Engineer: The target is a phytoene/squalene synthase family protein from Flavobacteriales: MKEIFDIVSYRSSEITTKLYSTSFSLGIKALDRELHKPIYAIYGFVRLADEIVDTFHNFDKETLLSKFKHDTHESIKDKISLNPILNSFQDVVNSYNIDLDLVDTF

The starting binder is a nanobody, numbered sequentially along its chain: QVQLQESGGGLVQAGGSLRLSCTASGRTRGIPLMGWFRQAPGKEREFVATVLVYIGNTDYADSVKGRFTISRDNAKNTVYLQMNSLKPEDTAVYYCAASRDPGTNEAELFDYWGQGTQVTVSS

Predicted structure:
Amino acid sequence: MKEIFDIVSYRSSEITTKLYSTSFSLGIKALDRELHKPIYAIYGFVRLADEIVDTFHNFDKETLLSKFKHDTHESIKDKISLNPILNSFQDVVNSYNIDLDLVDTF
Amino acid sequence: QVQLQESGGGLVQAGGSLRLSCTASGRTRGIPLMGWFRQAPGKEREFVATVLVYIGNTDYADSVKGRFTISRDNAKNTVYLQMNSLKPEDTAVYYCAASRDPGTNEAELFDYWGQGTQVTVSS
């Protein structure tokens, strides 16, 4: 059921955010509760993109980043991704009408 | 490293308007919060306005609500502060700031700062 997959996607982004940044996660708690899930979804996406750029030195980073960008645009268009991080991200992008230029600037 | 560059400051008569701009460059991906602070001579730096960059949610100091509007242009990586109905007490150096912490308006929790731009409101 897609509703359960969406829950898994948002929890995956939250876990990603918390593992990479304790201070960011504490800052989120000061925000209105309605903003928590969207911010986690955005930051989980950004963190994954930064891992490709900053961490995966023994891999073809340029190819990985190109695939990541392509998959991101497809997920927004299709309103789904089998990648949980991209799935919660596309849901937020589409729900808040986030500018695609923001996606392309990384 | 993130670099913030302000523009738009100047001299204006009371009741007038100015628009400040702040362009971010460098490693700006993942910065959730940008905003403006100001510092009048002899006073501590005070919060003016913030925006959650990706979502657009804003917050304002009580002293500027209804007169100032913060906005963003994500394509240009730029945040604006539209200042209307300016008063002499708005005279200050205005600083653009950015934080990797999304939930604050406390100056000490902002990681990156611009050089500041002078706004002077004459009576």

Analyst: Every structure and outcome here comes from prediction, not measurement.

Engineer: Gain, loss or no change from R29D in the binder?

Analyst: A large predicted loss. In CDR1, R29 forms a salt bridge with target D50 and lies against target V46 and F106. Aspartate probably puts like charges together while giving up nonpolar contact, though the variant cannot be placed reliably. The starting design remains the parent.

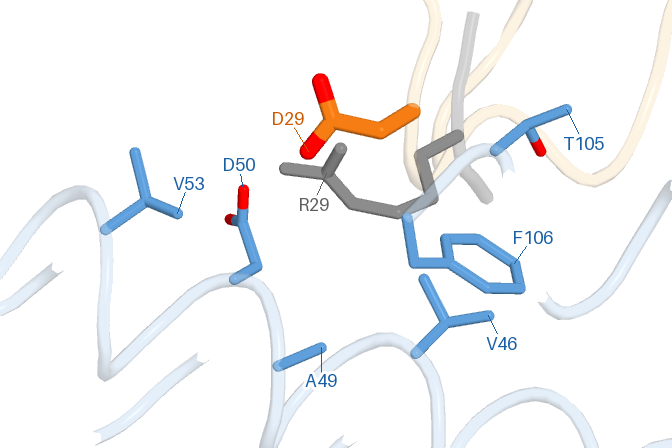
R29D beside target V46, D50 and F106, with the old side chain gray, the new one orange and target residues blue. Each close-up shows one of several predicted models, with close polar atoms joined by dashes; the text follows the consensus of the predictions, so the two can differ.

Engineer: What's the likely effect of P102W?

Analyst: Likely a loss in binding, so proline stays. This CDR3 residue nestles among target F24, G27, I28 and L31. Tryptophan may be too bulky there, but no dependable model of the complex emerges to confirm that.

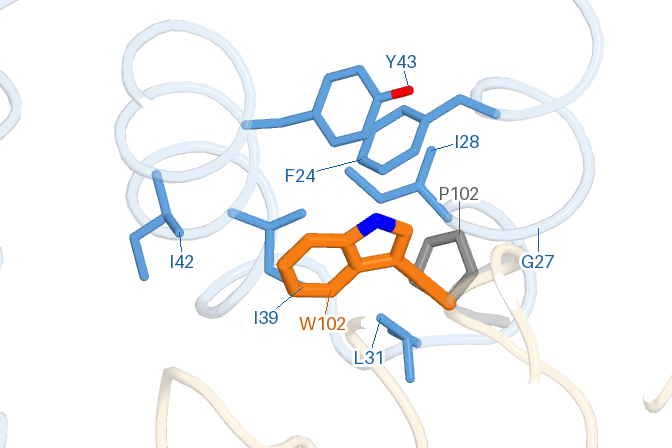
P102W with target F24, G27, I28 and L31.

Engineer: Does binding rise after N57F+R100A?

Analyst: No, it is predicted to fall. In the parent, N57 of CDR2 rests on target L35, and R100 of CDR3 grazes target F24. The variant's placement is uncertain, so contacts don't tell us which replacement hurts. Neither is kept.

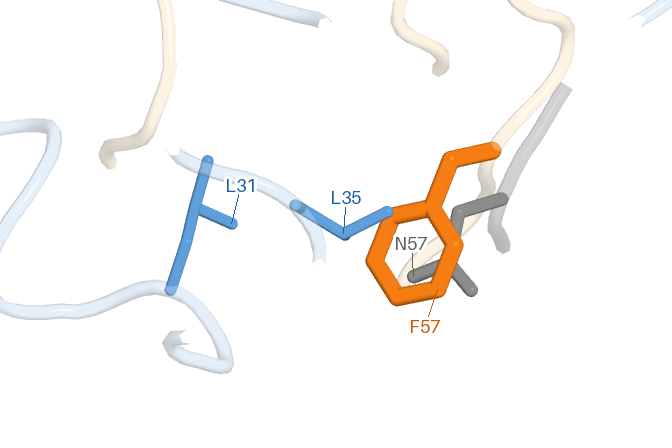
N57F near target L31 and L35.

Engineer: I'm deciding whether to order Y54L. Does it bind better or worse than the parent?

Analyst: Worse; predicted binding drops, and the parent stands. Y54 in CDR2 contacts target I42 and L102. Leucine is hydrophobic too, which suggests that the ring's size or flat shape matters, although leucine's own contacts are unresolved.

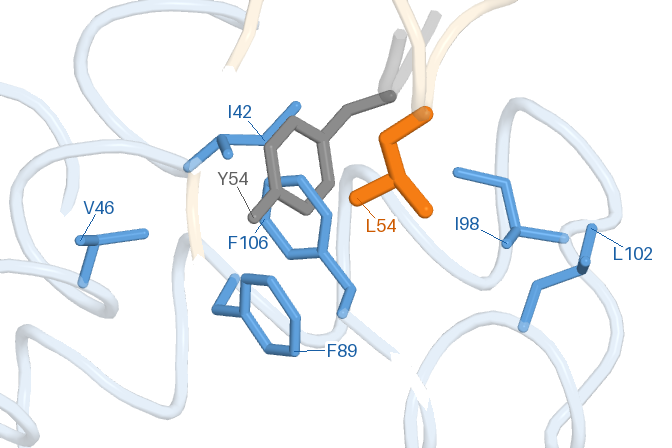
Y54L among target I42, V46, L102 and F106.

Engineer: Should I expect R27N+P32V to leave binding intact, or change it?

Analyst: Expect it to stay about intact. In CDR1, R27 pairs with target D50 and D54 but also sits near the like charge of target R47; asparagine only brushes D54. Binder residue 32 shifts from target F24 to Y43. Meanwhile binder R29 gains a salt bridge to target D54, and framework N74 a hydrogen bond to target D99, which may compensate. The parent is unchanged.

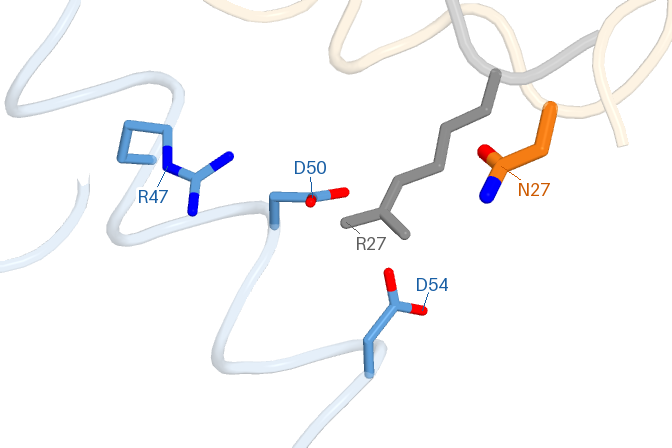
R27N with target R47, D50 and D54.

Engineer: Gain, loss or no change from P32R+Y54D?

Analyst: A large computed loss, with no trustworthy binding arrangement. The parent's P32 meets target F24, and its Y54 meets target I42 and L102. Burying charges against these nonpolar groups is probably costly, but the replacements can't be judged separately. Both are dropped.

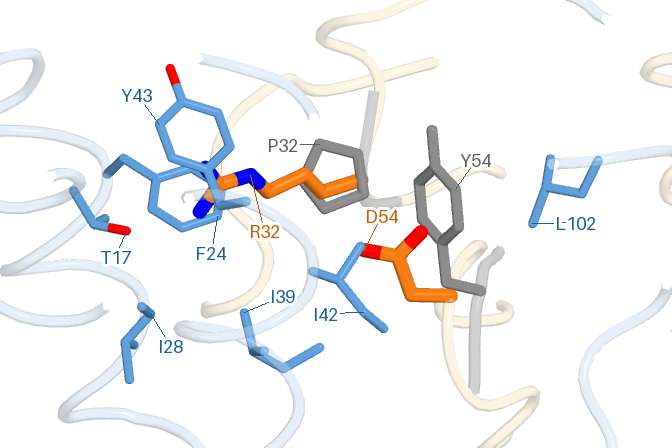
P32R+Y54D laid onto the parent's pose, with target F24, I42 and L102.

Engineer: What's the likely effect of Y54F?

Analyst: Likely a gain in binding. The ring keeps target I42 and L102 and adds V46 and F106, so losing the hydroxyl seems to let it settle into this hydrophobic patch. Binder R29 also gains a salt bridge to target D54, binder V53 reaches target L102, and binder N74 hydrogen-bonds to target D99. This becomes the parent.

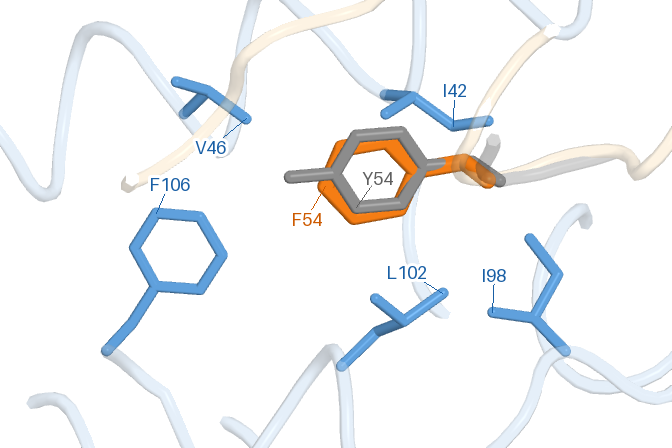
Y54F among target I42, V46, L102 and F106.

Engineer: Determine whether binding rises after P102L+E106R.

Analyst: No, it stays flat in the prediction. Leucine keeps proline's contacts with target F24 and G27 but loses I28. Binder residue 106, also in CDR3, makes no lasting target contact with either charge. The pair appears tolerated but isn't carried forward.

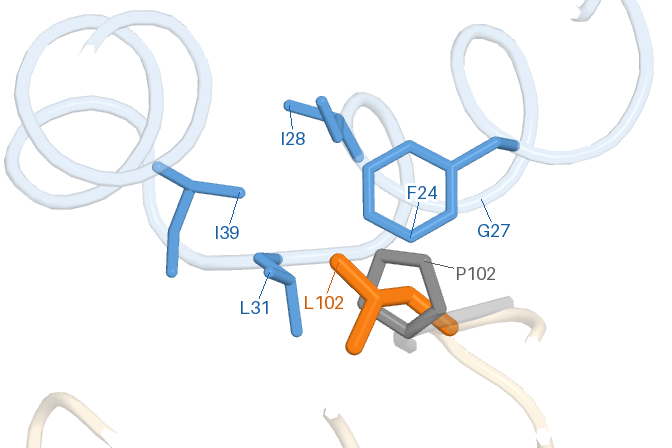
P102L beside target F24, G27 and I28.

Engineer: If I order P32A+P102L+N105D, does it bind better or worse than the parent?

Analyst: Far worse; predicted binding drops sharply. Binder A32 trades target F24 for Y43, including a backbone hydrogen bond, the new leucine adds target I39, and binder residue 105 stays out of the interface. Binder D101 gains polar contacts with target S21 and R47. However, binder R29 loses its salt bridges to target D50 and D54, and binder I55 leaves target Y96. Those losses may outweigh the additions. The parent stays.

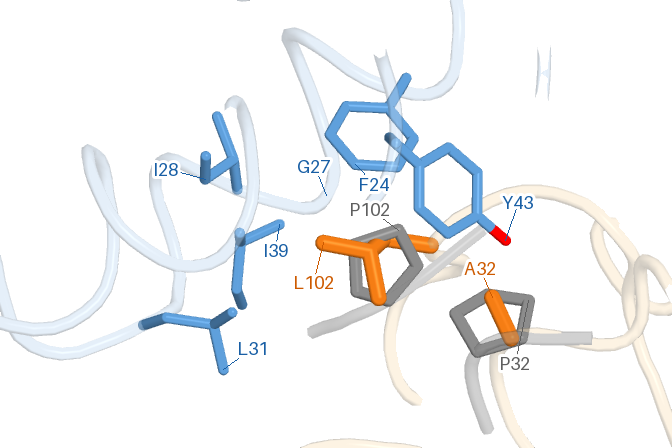
P32A+P102L with target F24, G27, I39 and Y43.

Engineer: Should I expect P32I to leave binding intact, or change it?

Analyst: Expect a change for the worse. Proline sits against target F24, whereas isoleucine only skims I42 and V46, and binder L52 moves from target L31 to I39. Proline's compact, rigid ring may help seat the loop, and it is retained.

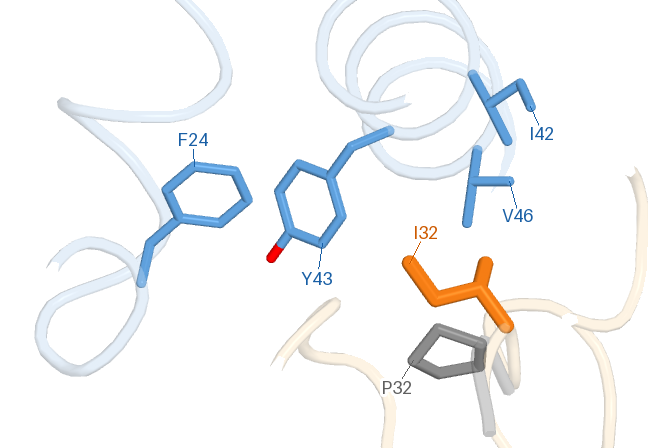
P32I near target F24, I42 and V46.

Engineer: Gain, loss or no change from P32R+L52R+I55L?

Analyst: A large predicted loss. In the parent, P32 touches target F24, L52 touches target L31, and I55 covers target I39, I42 and Y96. Arginines seem ill suited to such a nonpolar surface, but without a credible model no single replacement takes the blame. None is kept.

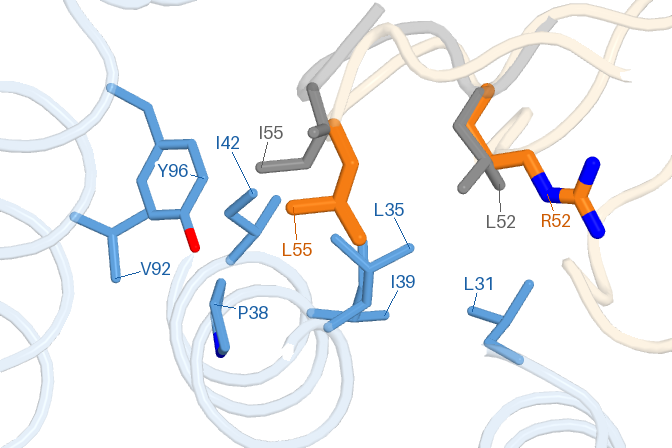
L52R+I55L laid onto the parent's pose, with target L31, I39, I42 and Y96.

Engineer: What's the likely effect of R29F+V53I+I55L?

Analyst: Likely a gain in binding. Binder residue 29 gives up salt bridges to target D50 and D54 and lays its new ring against target F45, V46, A49, T105 and F106, while binder R27 picks up D50. In CDR2, I53 keeps target L102, and L55 adds target P38 to I39, I42 and Y96, though F54 loses target F106. Broader hydrophobic contact plausibly explains the gain, but the credit belongs to the set, which gives the new parent.

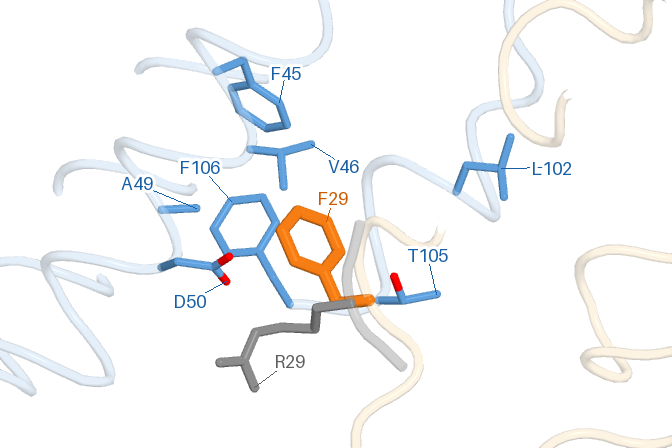
R29F among target F45, V46, A49, T105 and F106.

Engineer: Does binding rise after I53P+N57D+G103N?

Analyst: No, it is predicted to fall steeply, so the parent holds. Its I53 and N57 contact target L102 and L35 respectively, while its G103 lightly touches target G27, A30 and L31. Adding proline or removing glycine could distort a loop, and aspartate brings charge beside a leucine. These remain guesses, since the variant has no reliable placement.

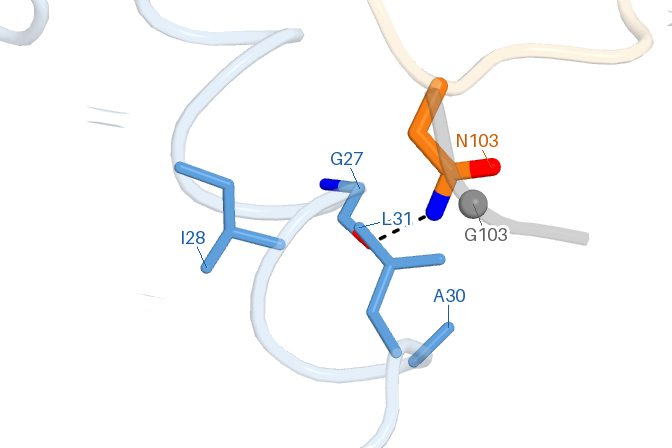
G103N beside target G27, A30 and L31.

Engineer: I'm considering ordering L55T+N57V. Better or worse than the parent?

Analyst: Far worse; modelled binding drops. Binder L55 spans target P38, I39, I42 and Y96, but the smaller, polar threonine scarcely reaches I39. Valine preserves the contact with target L35. CDR1 also loses contacts with target F24 and Y43. The contacts point toward position 55, without isolating it. Neither replacement is kept.

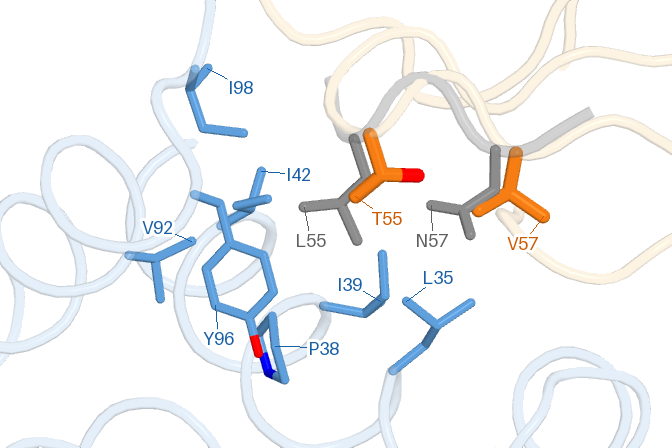
L55T+N57V with target L35, P38, I39, I42 and Y96.

Engineer: On this parent, should I expect P32I to leave binding intact, or change it?

Analyst: Change it for the worse, by the prediction. Proline's close fit against target F24 and Y43 gives way to glancing contact with I42 and Y43, and binder G30 loses its backbone hydrogen bond to Y43. Binder F54 newly reaches target F89 and I98, apparently without making up for that. Proline stays, again seeming to support the loop's shape.

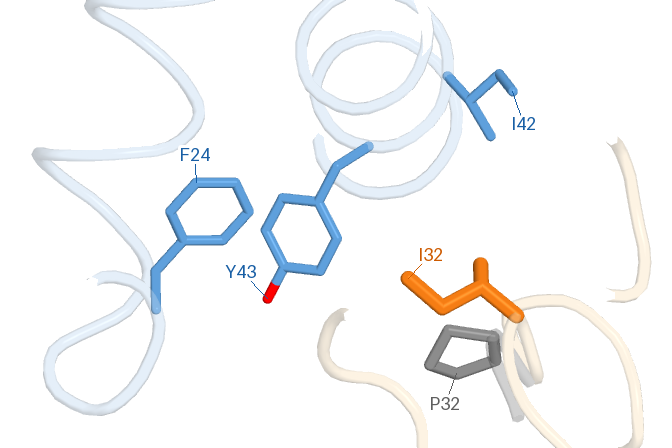
P32I beside target F24, I42 and Y43.

Engineer: Gain, loss or no change from E106R alone?

Analyst: No real change is predicted. Neither glutamate nor arginine steadily engages the target here, which probably explains why reversing the charge matters so little. Binder D101 loses a contact with target F24 at no evident cost. The parent is retained.

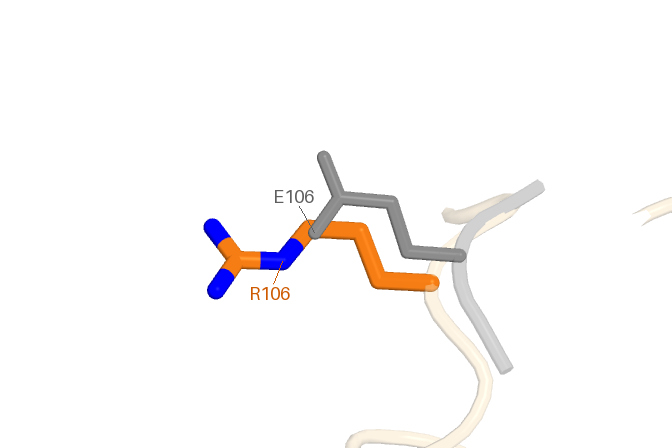
E106R, with no target residue close enough to draw.

Engineer: What's the likely effect of F54Y+P102L?

Analyst: Likely a gain in binding, and both are carried forward. Tyrosine keeps target I42 and L102, loses Y43 and V46, and hydrogen-bonds to the backbone of target L102. The binder's own L102 keeps target F24 and G27 and exchanges I28 for I39. The hydrogen bond or leucine's reach could help, but this step doesn't separate them. Since phenylalanine beats tyrosine in the starting design, the preference may depend on the surrounding residues.

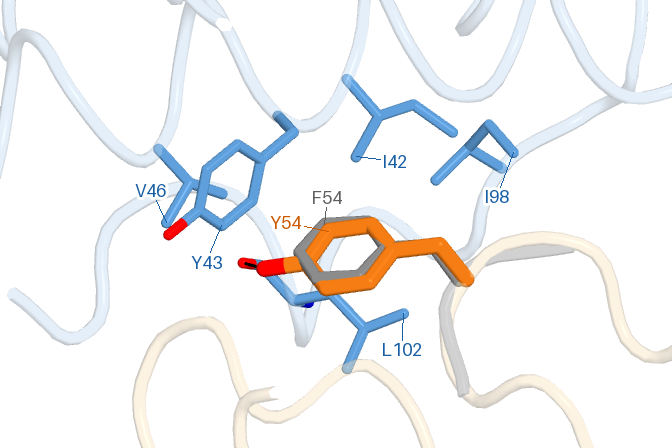
F54Y among target I42, Y43, V46 and L102.

Engineer: Which design is best overall?

Analyst: That one, predicted to bind far better than the start. It carries R29F+V53I+I55L+P102L, with position 54 back to tyrosine: QVQLQESGGGLVQAGGSLRLSCTASGRTFGIPLMGWFRQAPGKEREFVATVLIYLGNTDYADSVKGRFTISRDNAKNTVYLQMNSLKPEDTAVYYCAASRDLGTNEAELFDYWGQGTQVTVSS

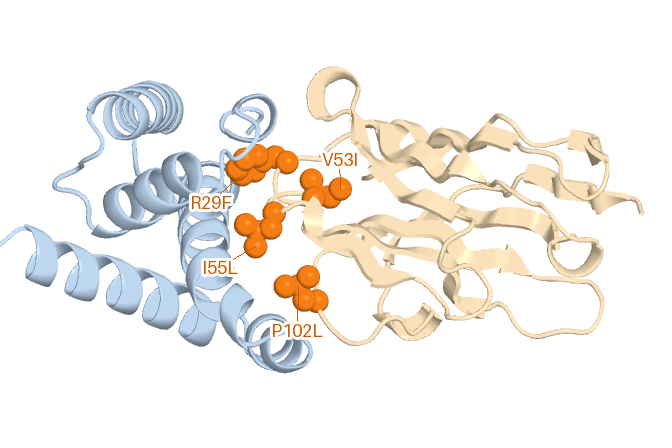
The whole final complex, with the target pale blue, the binder pale orange and side chains that differ from the start as orange spheres.

Engineer: What does this target want from a binder?

Analyst: The predictions favor hydrophobic coverage of its helices. That means phenylalanine at binder position 29 against target F45, V46 and F106, an aromatic ring at 54 against target I42 and L102, and aliphatic side chains at 52, 53 and 55. Proline suits binder position 32, and leucine or proline suits 102, both beside target F24. Support for F29, I53, L55 and L102 in the binder comes only from combined replacements.

Polar contacts complete the modelled interface: binder R27 with target D54, binder N74 with target D99, and binder D101 with target S23 and the F24 backbone.

In the binder, the predictions disfavor aspartate at 29, isoleucine at 32, leucine at 54 and tryptophan at 102. They also argue against combinations that put charge on the nonpolar surface or a small polar side chain at 55.